# Substitution by substitution: a nanobody against odorant binding protein 83

The target is putative odorant binding protein 83 from Chalcidoidea: MRLTLQLITLVSLVAIFKTTESKMTMDQIKNTLKPFKNSCIKKISPDVAMVEATKSGQFPEDATLMCFLKCVLSMMKVMKNGEILLPSIMQQIDIMMPDEYVETMKEICTNCYEMSLKVDDACEKAYVFVKCYYNTNSELYFFP

The starting nanobody, numbered sequentially along its chain: EVQLVESGGGLVQAGGSLRLSCVASGITLDSPYLAWYRQPPGNERDWVATILRTITFYADSVKGRFTVSRDNAKNTLYLQMNSLEPEDTATYYCWDQKYEIWGQGTLVTVSS

Structure prediction before any mutation:
């Protein structure tokens, strides 16, 4: 009886402490990607105007843009060895995103992951995934 | 007064190691996003490492050699630097995104 009461009390205290984590705003989330953008611009040397155009929904079929997007997804740890890592995406959504967006973002990423499986090239996979995300919900789009 | 204070810098030979600390005062270090930057002499400030909640990210130049971590009980962010090279010579700064504050910096000099 005392052991079970202590376990119940401990579980309750742990649940209370979990509600004190700071939330990030969408602007803070976008800002976390700026170092990755800068690193991938240096590494891939894309047309910067073309990279900026993706923020308004323009996704030209340019091989360098596609590999820039692969570089960014790789730095985010959601792409490795030419494959998009859906379990990693789901974990990062749970850790980082505001609670009100979590289920919507998981649905977007699941559908866009499935679309990316239609191509084999890693740079094209990244491009298909990111373009799909924008076209599905541009208001929740946060890629650089 | 809300402050970040870096320490642990100094002179070290190439191949050596240092551990930098960034201690917060006047606040709890509970920001989801904490980062290390560095400014080499006469150059711009460059990103080094980020800890985003429990996930870590590194610039290509330091990946495999540097480790960022946090100890919330000590209100401290750490940067473990191994296999140091002369190109790592810089003033190192911590950054707290929640409060948008920088520390004052700690100088690391790596001699050949």
């Amino acid at each position: 009886m005392r052991l079970t009461l202590q376990l119940i009390t401990l579980v309750s205290l742990v649940a209370i402490f979990k509600t004190t984590e700071s939330k990030m705003t969408m602007d803070q989330i976008k800002n976390t990607l700026k170092p990755f953008k800068n690193s991938c611009i240096k590494k891939i040397s894309p047309d910067v105007a073309m990279v900026e155009a993706t923020k308004s929904g323009q996704f030209p079929e340019d091989a360098t843009l596609m590999c820039f997007l692969k570089c960014v997804l790789s730095m985010m740890k959601v792409m490795k060895n030419g494959e998009i890592l859906l379990p990693s995406i789901m974990q990062q959504i749970d850790i980082m995103m505001p609670d009100e967006y979590v289920e919507t973002m998981k649905e977007i990423c699941t559908n866009c992951y499935e679309m990316s499986l239609k191509v084999d090239d890693a740079c094209e996979k990244a491009y298909v995934f990111v373009k799909c995300y924008y076209n599905t919900n541009s208001e929740l789009y946060f890629f650089p | 007064e809300v402050q970040l204070v870096e320490s642990g810098g100094g002179l070290v030979q190439a191949g050596g190691s240092l551990r930098l600390s960034c201690v917060a005062s006047g606040i709890t270090l509970d920001s989801p996003y904490l980062a290390w930057y560095r400014q080499p002499p006469g150059n711009e400030r460059d990103w080094v490492a980020t800890i985003l909640r429990t996930i870590t990210f590194y610039a290509d130049s330091v990946k495999g050699r540097f480790t960022v971590s946090r100890d919330n009980a000590k209100n401290t962010l750490y940067l473990q630097m191994n296999s140091l090279e002369p190109e790592d010579t810089a003033t190192y700064y911590c950054w707290d995104q929640k409060y948008e504050i920088w520390g004052q910096g700690t100088l690391v000099t790596v001699s050949s």

Every structure and binding effect described here comes from computation rather than measurement.

## 1. F57L

The starting design is the first template, the best design so far. Its CDR2 residue F57 rests against target F36, M75, M76 and K77. Would the nanobody bind better or worse after F57L?

Prediction: Much worse. No reliable binding pose emerges. Leucine is still hydrophobic, so this patch probably favors the broad face of an aromatic ring.

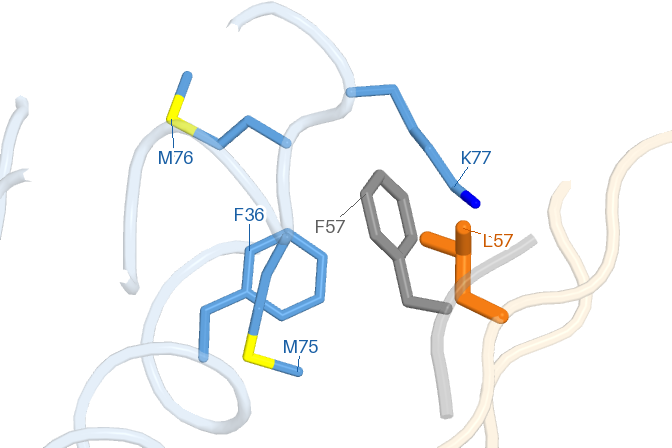
F57L beside target F36, M75, M76 and K77, with the old side chain gray, the new one orange and target residues blue. In every panel, a dashed line is a polar contact in that particular model; the text follows the consensus of the predictions, so the two can differ.

## 2. D30E + T56G + Y58H

Binder D30 and Y58 only graze target S22 and M75, respectively, while T56 makes a backbone hydrogen bond to target K77. Tighter or looser binding after these substitutions?

Prediction: Far looser, with no dependable pose. Glycine may make the backbone facing K77 too flexible, though any of the three could be responsible.

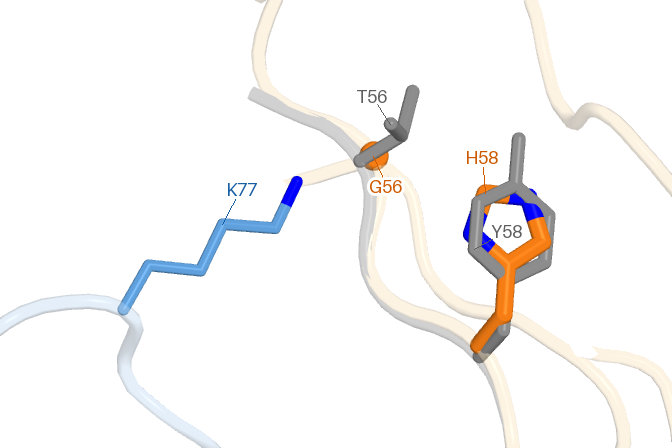
T56G and Y58H, with target K77.

## 3. Y33A + L52N + Y58W

Binder Y33 contacts target T32, L52 lies against M24 and M96, and Y58 brushes M75. Is this variant worth synthesizing for tighter binding?

Prediction: No, it probably binds worse. A33 hardly reaches the target, N52 keeps M96 but loses M24, and W58 adds nothing. Binder R53 also loses its hydrogen bond to target I95. Reduced hydrophobic coverage is a plausible cause.

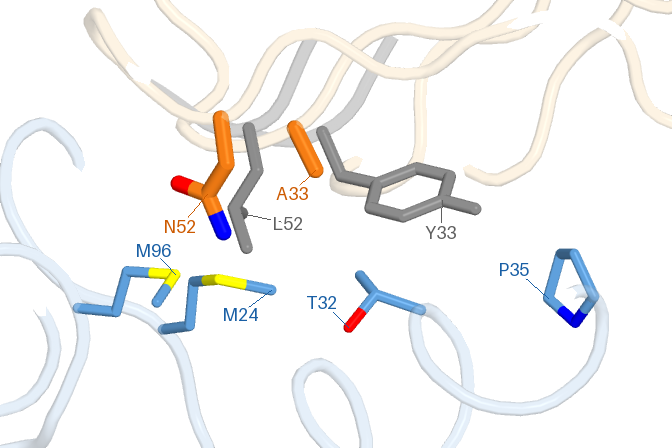
L52N and Y33A near target M24, T32, P35 and M96.

## 4. Y99R

Binder Y99, in CDR3, has no lasting contact with the target. Would Y99R bind any differently from the template?

Prediction: Yes, more strongly. R99 makes no lasting contact either, so the contacts do not explain the gain. This variant becomes the template.

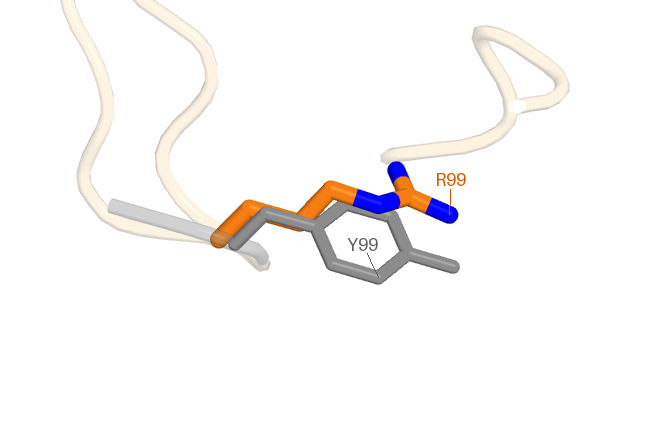
Y99R, with no target residue close enough to draw.

## 5. L52V + F57Y

Binder L52 touches target M24 and M96, and F57 now sits against F36, M76 and K77. Would binding be better or worse after this pair?

Prediction: Better. Both positions keep their partners, and the Y57 hydroxyl adds a hydrogen bond to target Q92. That bond is an appealing explanation, although neither substitution is tried alone. Both enter the template.

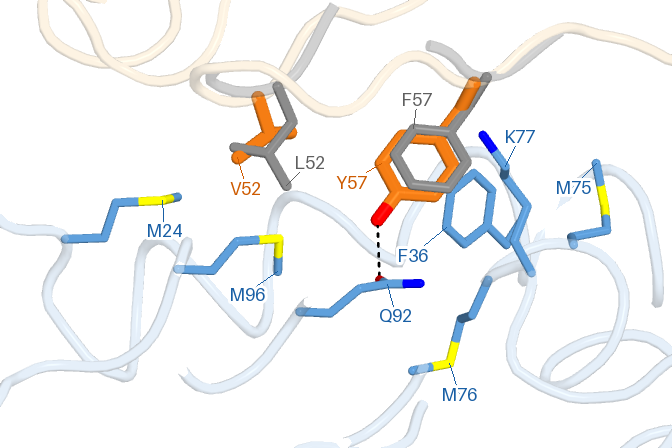
F57Y and L52V among target M24, F36, M76, K77, Q92 and M96.

## 6. R53G

Binder R53, in CDR2, hydrogen-bonds to the backbone of target S22 and I95 and leans on I95. Tighter or looser after R53G?

Prediction: Neither, really. G53 only skims I95, and binder V52 loses target M24. Perhaps the arginine's bonds merely repay the cost of immobilizing and desolvating a long, charged side chain. The template keeps R53.

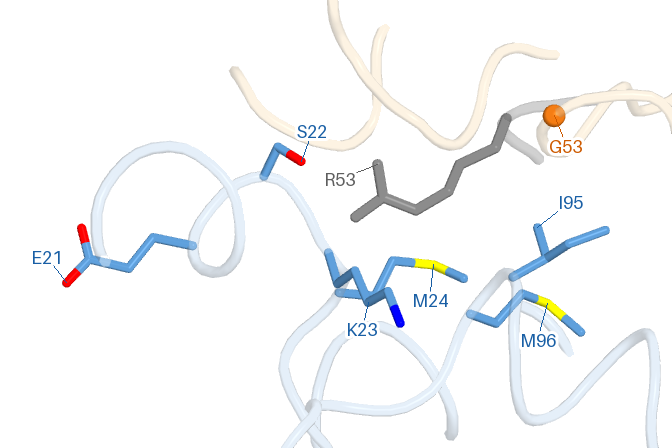
R53G near target S22, M24 and I95.

## 7. D30N + P32G + V52F

In CDR1, binder D30 brushes target S22 and P32 sits against S22 and M24. Binder V52 meets M24 and M96. Is this variant worth making?

Prediction: No, it should bind much worse. F52 adds target I95, but N30 and G32 lose touch, and binder R53 ends up near the similarly positive target K23. Losing proline's rigidity and packing may contribute, as may crowding by F52.

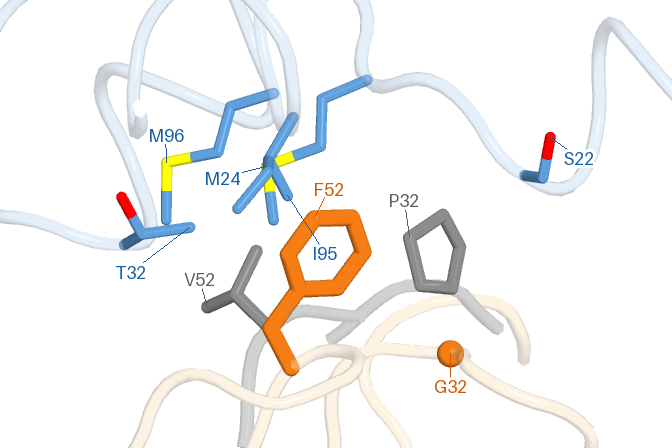
V52F and P32G near target S22, M24, I95 and M96.

## 8. T54P + Y57R

Binder T54 grazes target I95, while Y57 covers F36, M76 and K77 and hydrogen-bonds to Q92. Would this pair change binding?

Prediction: Yes, it would be far weaker. The nanobody adopts another pose, with P54 out of contact and R57 against target L117, near the positive K125. Arginine probably suits the original, largely hydrophobic patch poorly, and proline may distort CDR2.

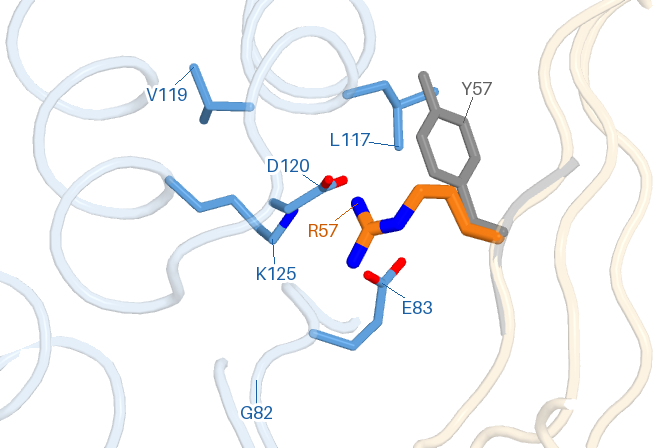
Y57R with target L117 and K125, the template laid onto the variant's pose.

## 9. I55F

Binder I55, in CDR2, nestles against target Q92, I95 and M96. Better or worse after I55F?

Prediction: Much worse. F55 keeps Q92 and I95 and reaches Q91, but gives up M96. The spot seems to fit a branched aliphatic side chain better than a bulky, flat ring.

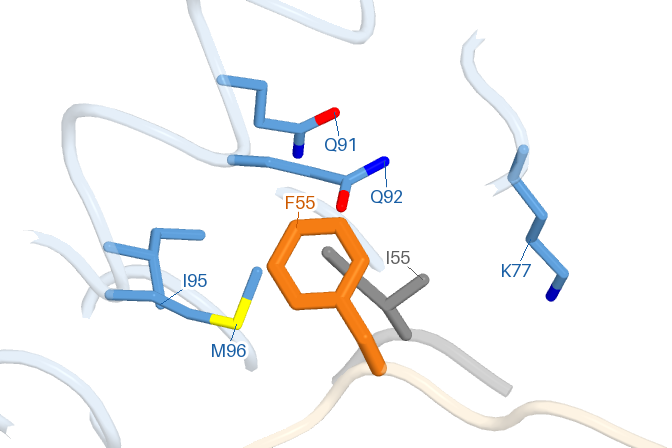
I55F beside target Q91, Q92, I95 and M96.

## 10. R53I + Y57D

Binder R53 bonds to the backbone of target S22 and I95, and Y57 spans F36, M76 and K77 while bonding to Q92. Tighter or looser with both replaced?

Prediction: Far looser, and no pose can be trusted. Since removing the R53 side chain makes little difference, suspicion falls on D57, a short, charged residue on a greasy patch. I53 could also be a poor fit.

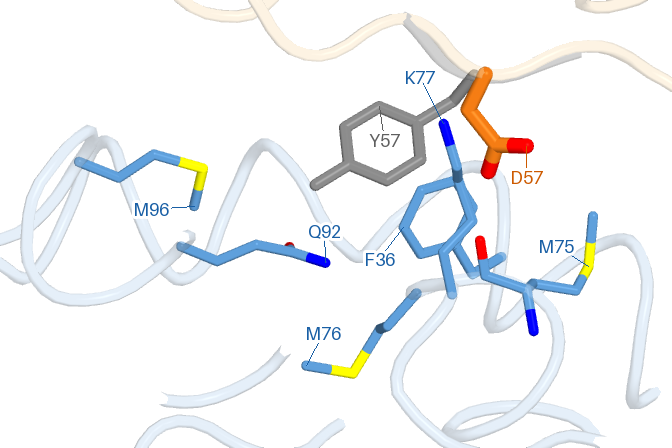
Y57D near target F36, M76, K77 and Q92, the variant laid onto the template's pose.

## 11. I55V + Y58L + K98R

Binder I55 contacts target Q92, I95 and M96. Binder Y58 lightly touches M75, as K98 in CDR3 does S22 and Q28. Do these conservative substitutions merit synthesis?

Prediction: No, binding likely drops sharply. V55 loses Q92, L58 still just brushes M75, and R98 has no stable partner. Valine may be too short here, but its effect cannot be separated from the others.

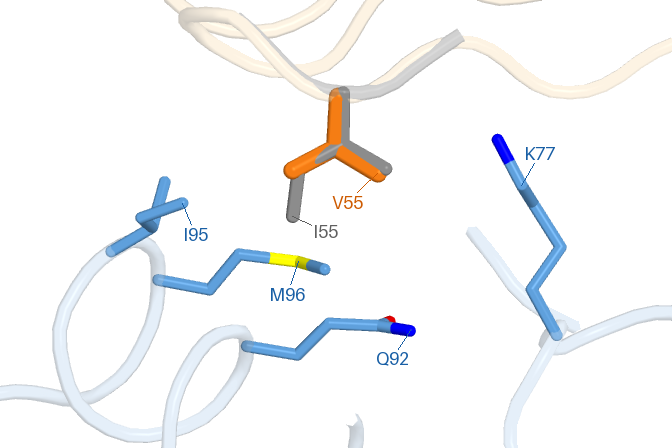
I55V beside target Q92, I95 and M96.

## 12. Y57S

Binder Y57 lays its ring on target F36, M76 and K77 and offers its hydroxyl to Q92. Would Y57S bind any differently?

Prediction: Yes, far more weakly. The pose changes, leaving S57 in faint contact with target L117. A hydroxyl apparently cannot hold this site without the ring that positions it and covers the patch.

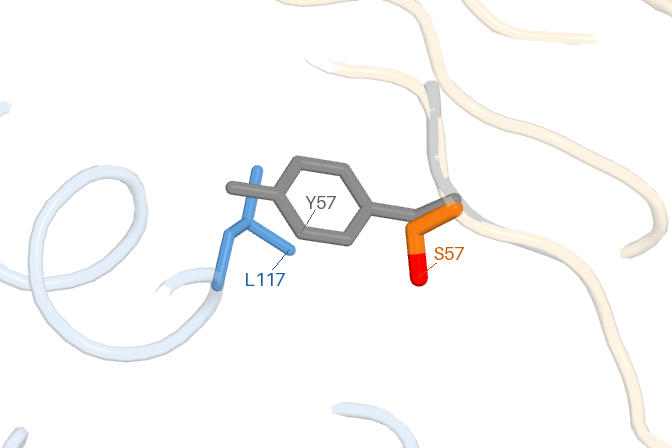
Y57S with target L117, the template laid onto the variant's pose.

## 13. D30N + V52L + R53G

Binder D30 skims target S22, V52 touches M24 and M96, and R53 bonds to the backbone of S22 and I95. Would the nanobody bind better or worse after these three?

Prediction: Better, and all three join the template. N30 still skims S22, and G53 only brushes I95. L52 now contacts target Q92, I95 and M96, while I55 gains Q91. Y57 gains M75, which binder W47 loses, and a hydrogen bond to the M76 backbone. CDR2 seems to settle more snugly; since R53G alone is neutral, the gain probably needs at least one of its companions.

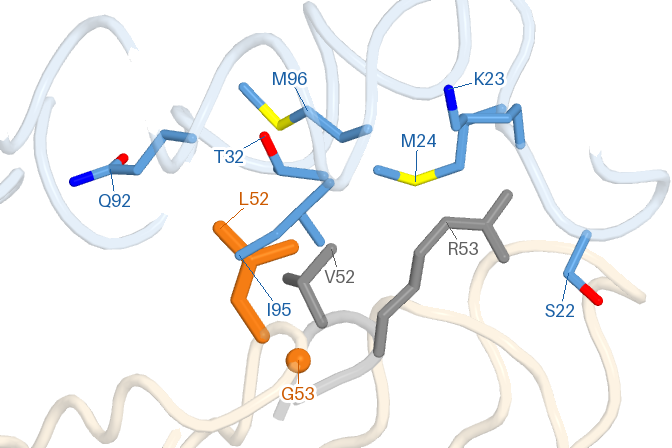
V52L and R53G near target S22, M24, Q92, I95 and M96.

## 14. N30T + P32D + Y57H

Binder N30 grazes target S22, and P32 rests on S22 and M24. Y57 covers target F36, M75, M76 and K77, hydrogen-bonding to M76 and Q92. Tighter or looser after this combination?

Prediction: Much looser, with no convincing pose. Histidine is smaller and more polar than tyrosine, and D32 brings a charge to a spot beside methionine. Either could plausibly undermine the interface.

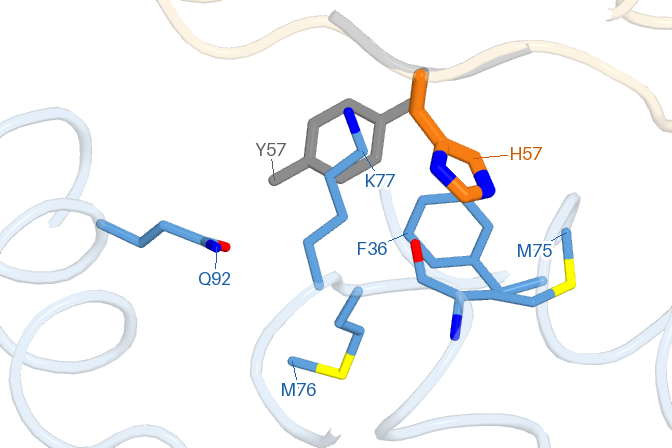
Y57H near target F36, M75, M76, K77 and Q92, the variant laid onto the template's pose.

## 15. L52F + G53Q + T54D

Binder L52 lies against target Q92, I95 and M96, while G53 and T54 just reach I95 and Q91, respectively. Is this CDR2 variant worth synthesizing?

Prediction: No, it probably binds far worse. F52 trades Q92 for M24, Q53 leans on I95, and D54 loses contact. Binder I55 loses Q91, Y57 its bond to M76, and Q97 a backbone bond to target Q28. The added bulk may shift the loop out of its seat.

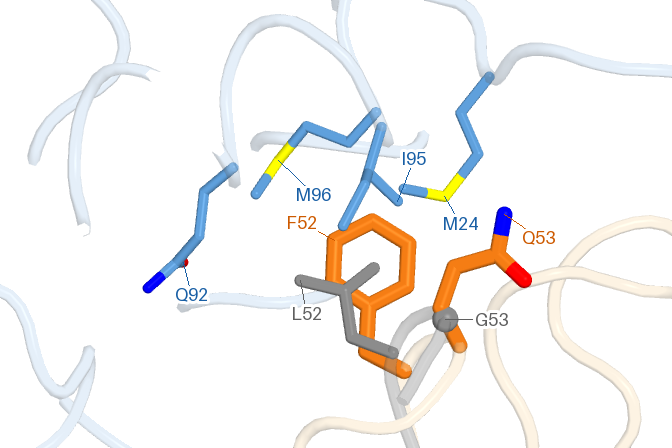
L52F and G53Q beside target M24, Q92, I95 and M96.

## 16. L52G + G53I + K98W

Binder L52 contacts target Q92, I95 and M96, and G53 brushes I95. K98 now lies along target K23, bonding to its backbone, and uses its own backbone to bond to Q28. Would these substitutions alter binding?

Prediction: Yes, it would be much weaker, and the pose is left uncertain. G52 removes a hydrophobic side chain, and tryptophan is unlikely to mimic lysine at K23, so both loops may suffer.

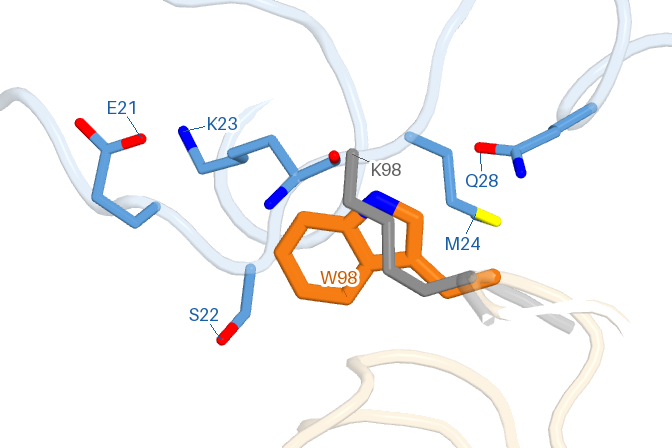
K98W near target S22, K23 and Q28, the variant laid onto the template's pose.

## 17. Y33W + G53N + Y57F

Binder Y33 touches target M24 and T32, and G53 skims I95. Y57 covers target F36, M75, M76 and K77 and bonds to M76 and Q92. Better or worse after all three?

Prediction: Much worse. W33 keeps its partners and N53 presses against I95, but F57 loses M75 and the hydrogen bonds. This fits a useful role for the hydroxyl, although the larger residues at 33 and 53 may share the blame.

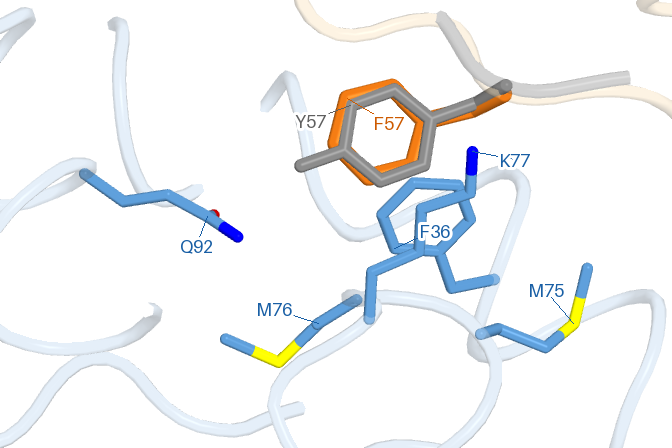
Y57F among target F36, M75, M76, K77 and Q92.

## 18. Y57V

Binder Y57 spans target F36, M75, M76 and K77, with hydrogen bonds to M76 and Q92. Tighter or looser after Y57V?

Prediction: Looser. V57 retains only F36. Binder W47, L52 and I55 pick up target M75, F36 and M76, respectively, while giving up some contact around Q91 to I95 in the case of L52 and I55. These neighbors may partly cover for the missing ring, softening the loss.

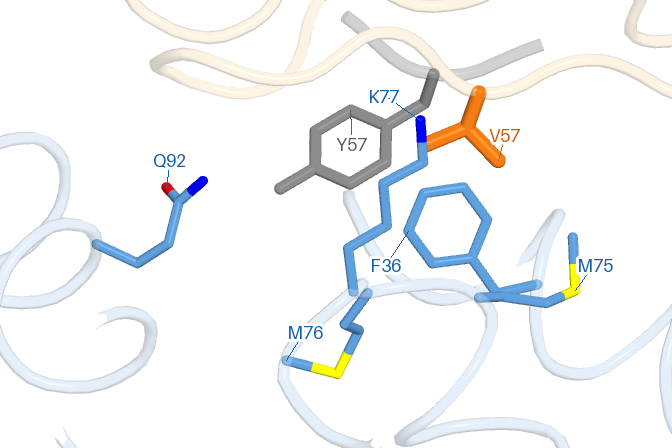
Y57V among target F36, M75, M76, K77 and Q92.

## What this target wants

The best design overall is variant 13, which carries D30N + R53G + F57Y + Y99R, with position 52 back at leucine. It is predicted to bind far better than the start, with a confidently modelled interface.

Its sequence: EVQLVESGGGLVQAGGSLRLSCVASGITLNSPYLAWYRQPPGNERDWVATILGTITYYADSVKGRFTVSRDNAKNTLYLQMNSLEPEDTATYYCWDQKREIWGQGTLVTVSS

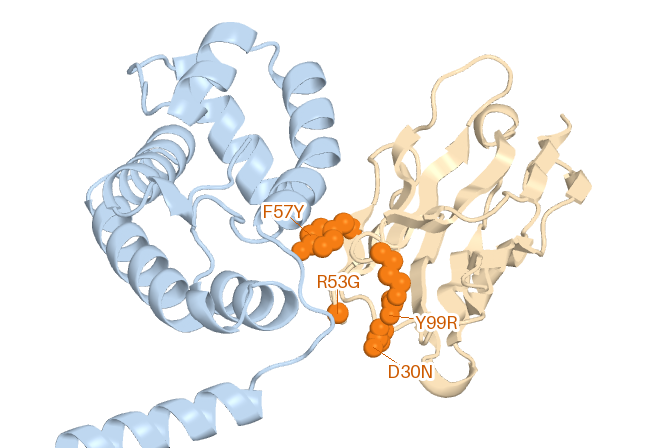
The final complex, target pale blue and nanobody pale orange, with side chains that differ from the start as orange spheres.

Above all, the predictions favor tyrosine at binder position 57. Its ring covers target F36, M75, M76 and K77, and it hydrogen-bonds to Q92 and the M76 backbone. Every variant with a smaller or charged residue here is predicted to bind worse.

Next come medium-sized aliphatic residues along target Q91, Q92, I95 and M96: leucine at binder 52, where valine also appears tolerated, and isoleucine at 55. Phenylalanine fares poorly at 55 and appears at 52 only in unfavorable combinations. Position 53 seems to need no side chain, and R99 is favored for reasons the contacts leave open.

Around this core, binder P32 and Y33 cover target S22, M24 and T32, and T56 makes a backbone bond to K77. Framework W47 rests on target P35 and F36, and D60 forms a salt bridge with K43. In CDR3, Q97, K98 and E100 hydrogen-bond to target Q28, with K98 also holding K23. None of these supporting residues is tested alone, so the cautious course is to keep them and avoid adding charge or bulk to the hydrophobic face of CDR2.